Mutating a minibinder against ribonuclease VapC

The target is bacterial ribonuclease VapC: MNGHLLDTNILSELRKAARCNPGVRTWIESADPDGLFVSVLVLGEIRQGIERIKQRDARQATTLERWLQRLSTQFEDRILGVDKRVADQWGRMGLRQPVPTLNALIAATAMVHDLIVVSRDESGYRNTGARLLNPFSML

The starting minibinder, which serves as the first template, is: GDESEAAYEQRKLREYARLTKDLIRAAFAEIGDDDAEDRLYNAVDGAESFDELMEQLEKLQRFIRDFHNRHPGFDKNKYLRPVLDIELALLSV

Backbone model:
Amino acid sequence: MNGHLLDTNILSELRKAARCNPGVRTWIESADPDGLFVSVLVLGEIRQGIERIKQRDARQATTLERWLQRLSTQFEDRILGVDKRVADQWGRMGLRQPVPTLNALIAATAMVHDLIVVSRDESGYRNTGARLLNPFSML
Amino acid sequence: GDESEAAYEQRKLREYARLTKDLIRAAFAEIGDDDAEDRLYNAVDGAESFDELMEQLEKLQRFIRDFHNRHPGFDKNKYLRPVLDIELALLSV
């Protein structure tokens, strides 16, 4: 049974409640709750976003801070780190094209744990070898 | 309806806490651990913030997973699905 590694764009979409993309909503409603994982790198990406807007929009930064805290609590034991296995997998991938390092590490995480990457960013994962599901396009 | 923001948040907290307490009762009717049930129920009943409620939901899902690991015939997703639904709702508040 395959689990799913959620990219930032999926987590952002899930915040939208009634405004959530119908494909994403349909997918999450049928997904195995115990098989949903998040990379520690996605949490870092959200933190970077918070820091970039903190000076321009303190209210939104506070909102994102609460979101990040709740994600960290929700996924506590299903947050996957970058350990020796993931680093080794990343090195073995031998990526010669300019794949963003973050996408490559997330893909390596998914490959080590036999997970499907769930993301809207199909081009960002195309050459990584990771399996990809894009629920935005399923309906 | 012209609720203040604080009143709306307290109403939603009570709503989600009630759903969580109901879920605890349903799961533990099958699991059968009265002490764990009472501890989780009372912690949810006393939660004063969405963050405190989220912490109890995480504890509940861990208990359900641990019980399933000892009892593979137990349908963990019967209870993990409602936990996920509440957690997703809390992410949007």

All structures and binding outcomes here are computed predictions, and none comes from an experiment.

The first variant carries p.Asn77Val in helix 4 of the binder, and it underperforms in silico. In the template, Asn77 forms a hydrogen bond with the target's Asp32. Valine has no polar group to offer that carboxylate, and the variant cannot be placed reliably on the target. The missing hydrogen bond is a plausible cause.

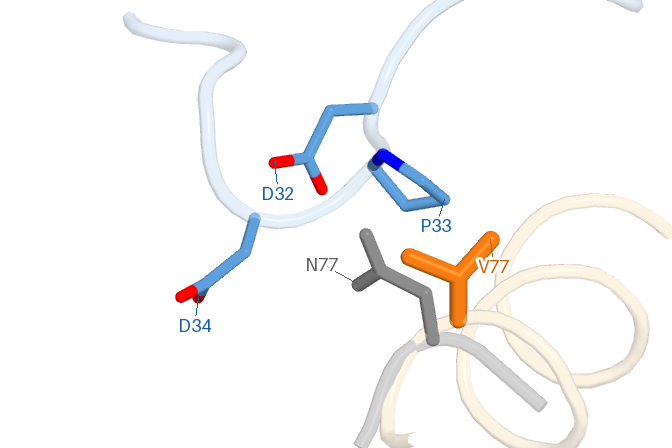
The p.Asn77Val site, with the old side chain in gray, the new one in orange, and target residues Asp32, Pro33 and Asp34 in blue. Each close-up shows one of several predicted models, with close polar atoms joined by dashes; some don't hold up in repeat predictions, and the text doesn't count them.

With p.Asp51Trp in helix 3, predicted affinity is essentially unchanged. The binder's Asp51 forms a salt bridge with target Arg70, whereas tryptophan rests against target Gln69. Elsewhere, binder Glu5 gains a salt bridge to target Arg59, while binder Glu58 and Gln61 lose contacts with target Glu76 and Gln74, respectively. Gains and losses may cancel, and the template keeps its aspartate.

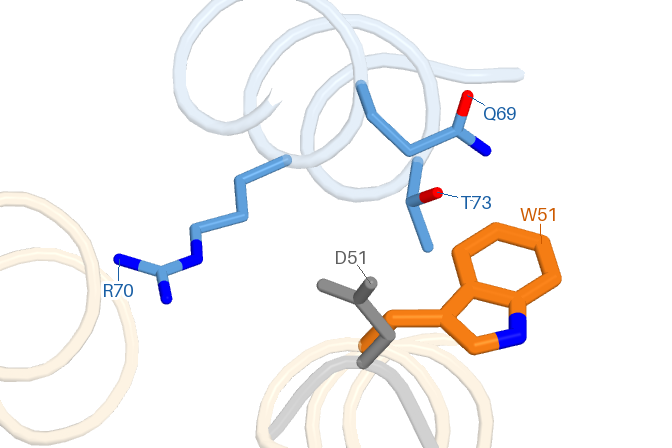
The p.Asp51Trp site with target residues Gln69, Arg70 and Thr73.

The mutation p.Asn77Ala is disfavored by the calculation. Alanine cannot make the hydrogen bond to target Asp32, and no dependable binding mode emerges. Because alanine suits a helix much better than valine does, their shared result points to the loss of the asparagine amide more than to the shape of its replacement.

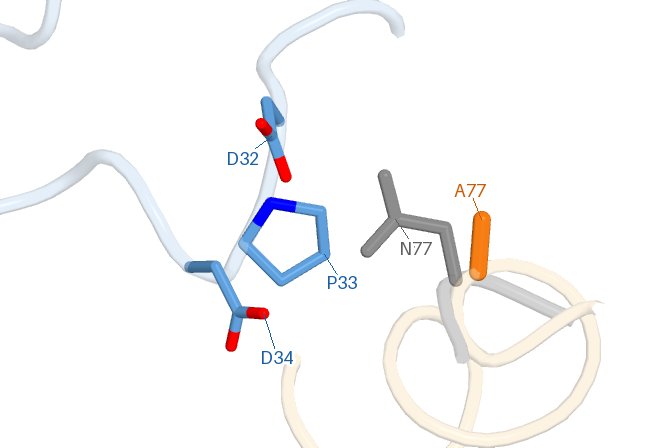
The p.Asn77Ala site with target residues Asp32, Pro33 and Asp34.

Combining p.Asp51Glu with p.Leu88Pro gives a poorer predicted binder. In the template, Asp51 pairs with target Arg70 and Leu88 lies against target Leu14, but the variant's contacts are too uncertain to describe. Glutamate preserves the charge, while proline shortens a hydrophobic side chain and may distort helix 4. Proline is the likelier culprit, although this pair does not separate the two effects.

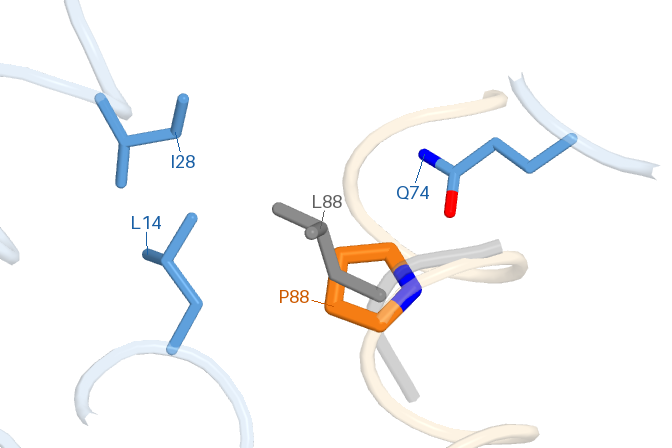
The p.Leu88Pro site, overlaid on the template's pose, with target residues Leu14, Ile28 and Gln74.

Near the start of helix 3, p.Phe50Arg is expected to reduce affinity. The binder's Phe50 only grazes target Arg70, yet the variant has no convincing placement on the target. An arginine here could repel Arg70, or the phenyl ring could help support the binder's own fold. So light a contact does not settle the matter.

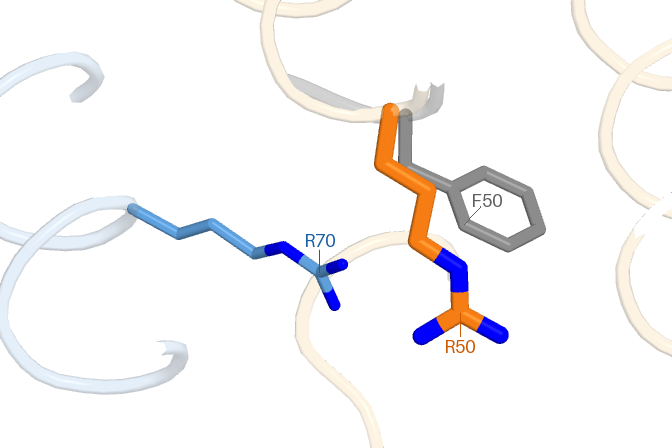
The p.Phe50Arg site, overlaid on the template's pose, with target residue Arg70.

Predicted affinity decreases when p.Phe50Asp and p.Arg62Tyr are made together in helix 3. Tyrosine cannot reproduce the salt bridge from binder Arg62 to target Glu76, and the modelled complex becomes uncertain. Either mutation could be responsible. Since variants with either charge at position 50 fare poorly, losing the ring is a simpler common explanation than repulsion alone.

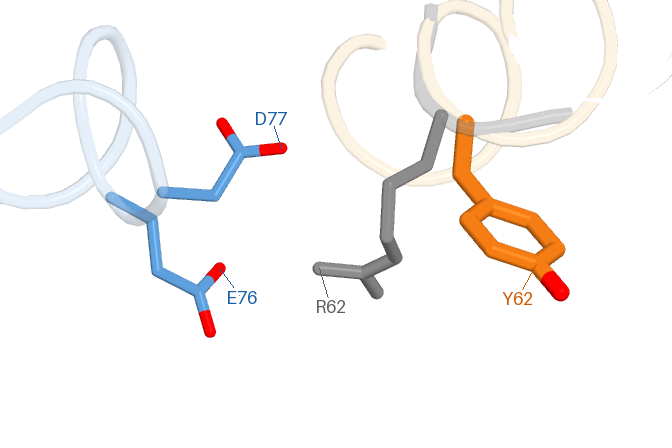
The p.Arg62Tyr site, overlaid on the template's pose, with target residues Glu76 and Asp77.

The variant p.Leu91Ala, near the end of helix 4, underperforms the template in silico. The binder's Leu91 nestles among target Trp67, Arg70 and Leu71, and with alanine there the binder finds no well-defined position. A methyl group is probably too short to cover this largely hydrophobic patch, which suggests that the leucine acts as an anchor.

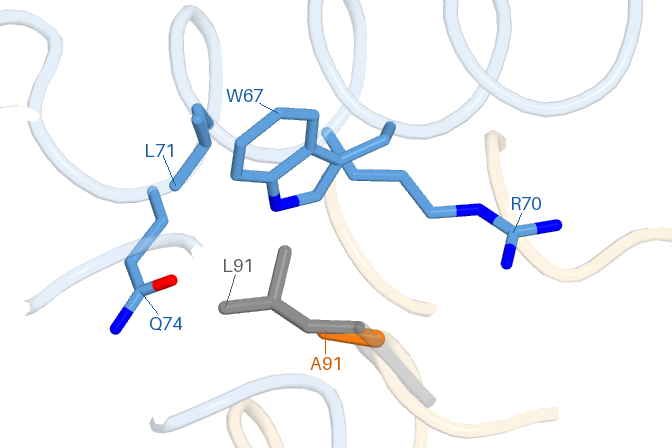
The p.Leu91Ala site, overlaid on the template's pose, with target residues Trp67, Arg70, Leu71 and Gln74.

One position further along, p.Ser92Leu yields a poorer predicted binder. The template's Ser92 makes only glancing contact with target Arg15 and Ala17. Leucine might crowd this edge of the site or leave a greasy side chain in polar surroundings, but without a trustworthy model of the complex the cause stays open.

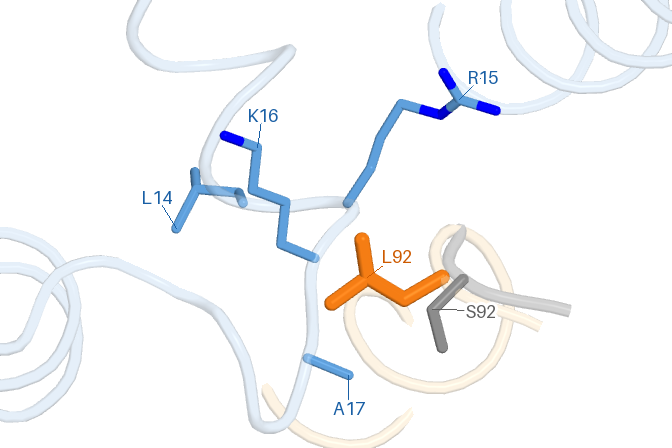
The p.Ser92Leu site, overlaid on the template's pose, with target residues Leu14, Arg15, Lys16 and Ala17.

The pair p.Glu58Asp and p.Leu91Pro performs about as well as the template in silico, although the binder sits differently on the target. Originally, Glu58 in helix 3 lies against target Thr73 and Glu76, and Leu91 covers the patch around target Trp67. In the variant, Asp58 forms a salt bridge with target Arg120, and Pro91 just brushes target Arg19. The tie therefore says little about either mutation at the original site, and neither is kept.

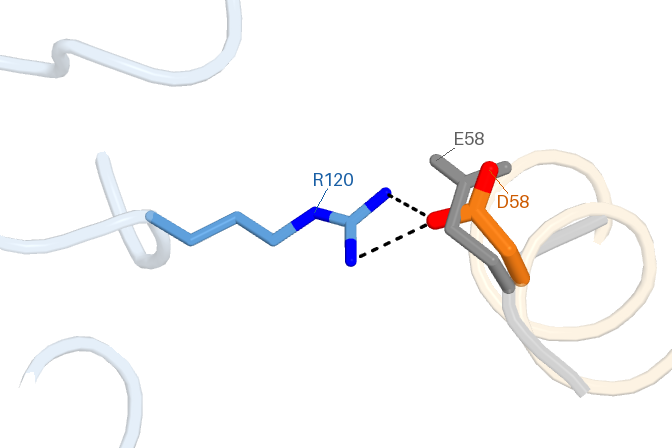
The p.Glu58Asp site, with the template overlaid on the variant's pose, beside target residue Arg120.

With p.Glu58Ala, predicted affinity increases greatly. The binder's Glu58 holds a negative charge close to two acidic target residues, Glu76 and Asp77. Alanine removes that charge while still touching target Thr73, and binder Asn77 gains contact with target Pro33. Relief of repulsion is the likely reason, showing how a smaller side chain can help when the larger one is chemically mismatched. This variant becomes the template.

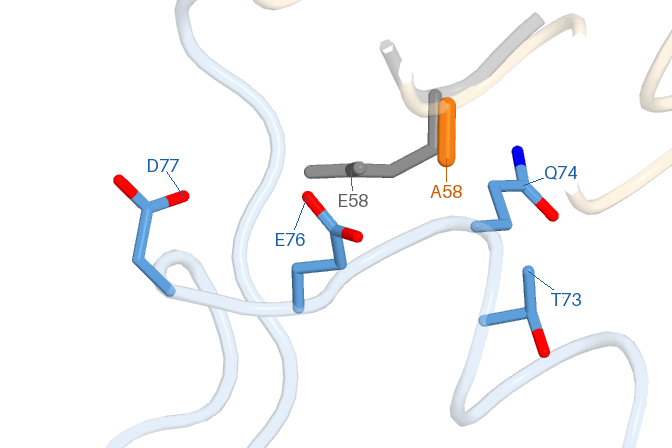
The p.Glu58Ala site with target residues Thr73, Gln74, Glu76 and Asp77.

On the new template, p.Arg62Lys is neither favored nor disfavored by the calculation. The binder's Arg62 forms a salt bridge with target Glu76, while lysine makes no persistent contact. That particular bridge appears dispensable, perhaps because a positive charge still lies near the acidic surface. Arg62 is retained.

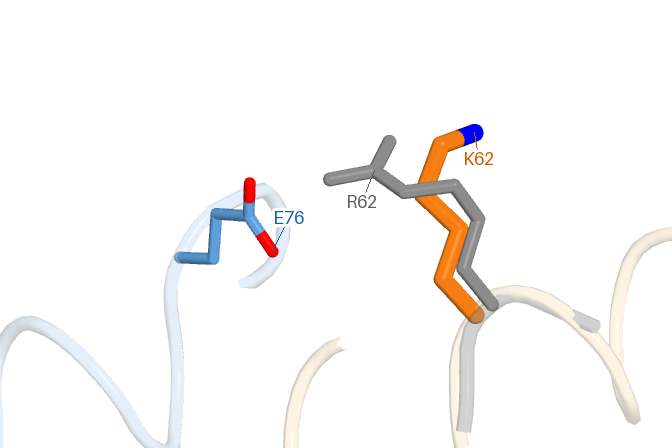
The p.Arg62Lys site with target residue Glu76.

The helix 3 mutation p.Glu55Asp leaves predicted affinity about where it was. Both glutamate and aspartate merely skim target Thr73. Shortening a peripheral side chain while preserving its charge presumably changes little that the target can sense, and the template stays as it is.

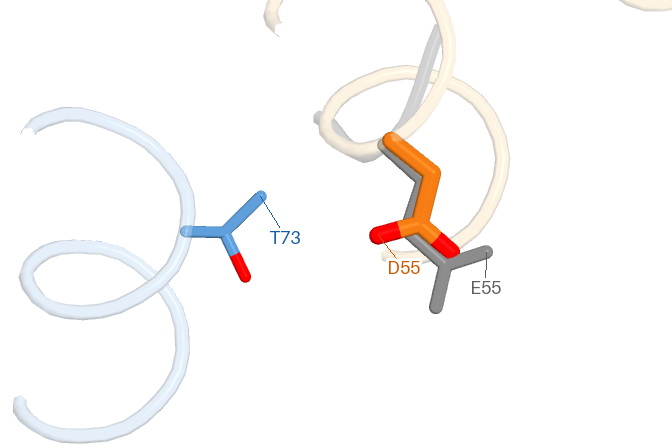
The p.Glu55Asp site with target residue Thr73.

Further along helix 3, p.Arg65Met is expected to reduce affinity sharply. The binder's Arg65 both leans on target Asp34 and forms a salt bridge with it, and methionine preserves only the packing. Binder Asn77 also loses its contact with target Pro33. Neither a new salt bridge from binder Lys76 to target Asp32 nor the removal of a like charge near target Arg78 compensates. The charge pairing with Asp34 thus seems central, and Arg65 stays.

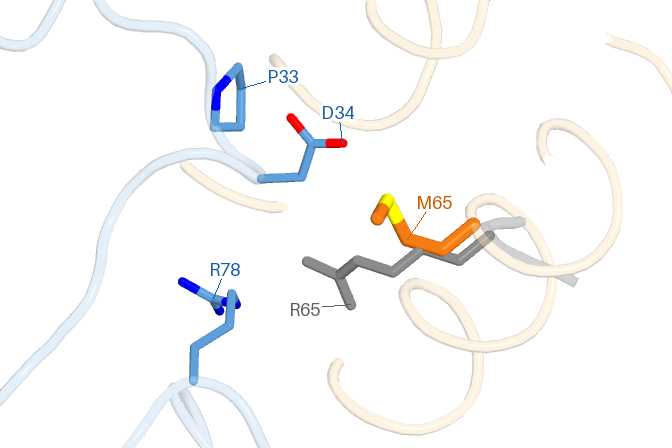
The p.Arg65Met site with target residues Pro33, Asp34 and Arg78.

A variant carrying p.Glu55Lys and p.Glu87Gln outperforms the template in silico. Lys55, like the glutamate before it, hardly reaches target Thr73. In helix 4, Gln87 still lies against target Gln74 but lacks the hydrogen bond that Glu87 makes to it. The contacts alone do not explain the gain. Both mutations make the binder less negative, which may suit the target's acidic loops, but neither can be credited separately. Both are carried into the template.

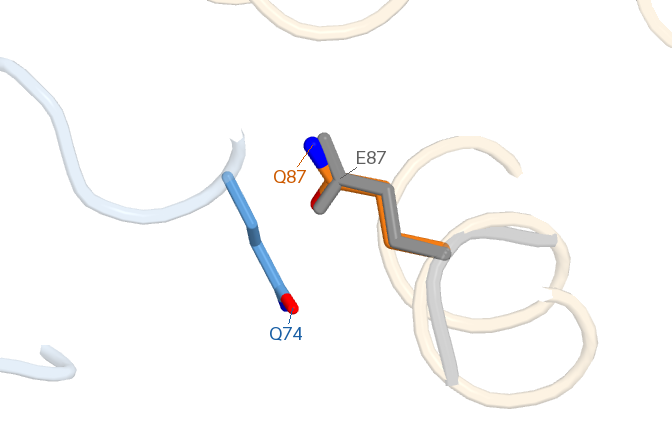
The p.Glu87Gln site with target residue Gln74.

The mutation p.Gln61His in helix 3 is expected to enhance affinity. The binder's Gln61 forms a hydrogen bond with target Arg78, whereas histidine bonds to target Asp34, already the partner of binder Arg65 and Lys76. The less flexible imidazole may present a well-placed donor to this carboxylate, making the exchange of partners worthwhile. His61 joins the template.

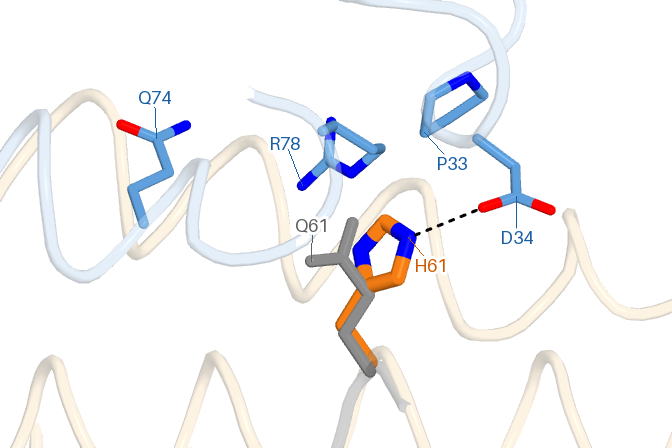
The p.Gln61His site with target residues Pro33, Asp34, Gln74 and Arg78.

With p.Lys55Arg, the result is a comparable predicted binder. Arginine settles against target Thr73, which lysine only approaches, but the added contact brings no clear benefit. Position 55 appears tolerant of swaps that preserve charge, as it is between glutamate and aspartate. The template keeps Lys55.

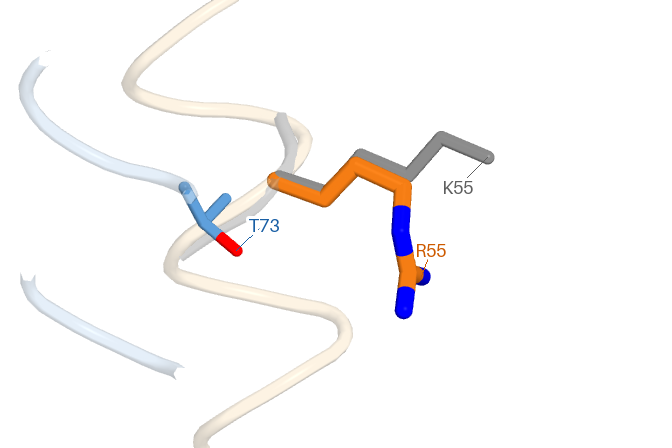
The p.Lys55Arg site with target residue Thr73.

Together, p.Arg65Lys and p.Lys76Asn are disfavored by the calculation. Lys65 maintains the salt bridges that arginine makes to target Asp34 and Asp77 in the template. In helix 4, however, Asn76 has no lasting contact to replace the packing and salt bridge of Lys76 with target Asp34. Binder Ala58 also gains contact with target Thr73, and binder Arg62 loses contact with target Asp77. Losing Lys76 is the more evident explanation, though the two mutations are not tested apart. Neither is adopted.

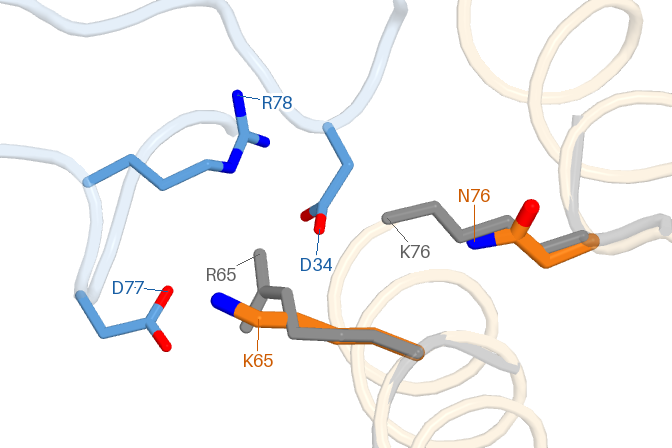
The p.Arg65Lys and p.Lys76Asn sites with target residues Asp34, Asp77 and Arg78.

The best design overall carries p.Glu55Lys, p.Glu58Ala, p.Gln61His and p.Glu87Gln. It far outperforms the starting binder in silico, and its interface is modelled with confidence.

Its sequence is: GDESEAAYEQRKLREYARLTKDLIRAAFAEIGDDDAEDRLYNAVDGAESFDELMKQLAKLHRFIRDFHNRHPGFDKNKYLRPVLDIQLALLSV

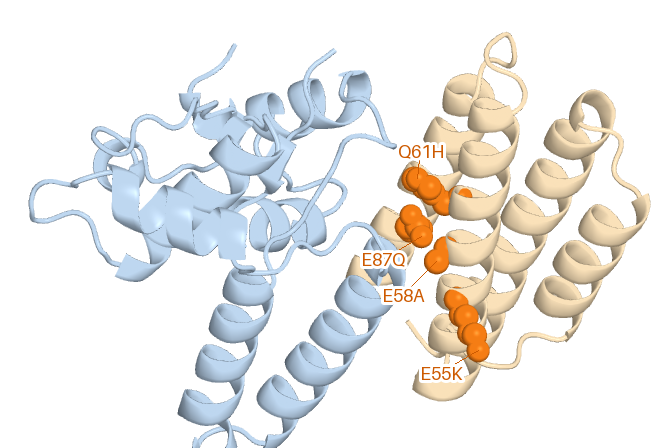
The whole final complex, with the target in pale blue, the binder in pale orange, and side chains that differ from the start as orange spheres.

Against this target, the predictions favor a binder that meets the acidic loop around target Asp32 and Asp34 with positive charges and hydrogen bond donors. The binder's Arg65 and Lys76 supply salt bridges to Asp34, His61 adds a hydrogen bond, and Asn77 bonds to Asp32. Nearby, binder Arg81 holds the backbone of target Ile28, Glu29 and Ala31, although no variant tests it.

The predictions also favor a hydrophobic face on helix 4, with a side chain as large as Leu91 against target Trp67, Arg70 and Leu71. Binder Leu80, Leu84 and Leu88 extend that face over target Pro33, Leu36 and Leu14, though their individual contributions are not isolated. On helix 3, the preferred choices are phenylalanine at position 50 and a small, uncharged residue at position 58. Binder positions 51, 55 and 62 tolerate some variation, and Lys55 with Gln87 is favored as a pair over two glutamates.

The calculations argue most strongly against a negative charge at binder position 58, beside target Glu76 and Asp77, and against losing the positive charge at binder position 65. They also disfavor nonpolar replacements for the binder's Asn77 and a bulky leucine in place of its Ser92. Proline near the end of helix 4 deserves caution, since variants containing it either lose a reliable predicted placement or bind in a different modelled pose.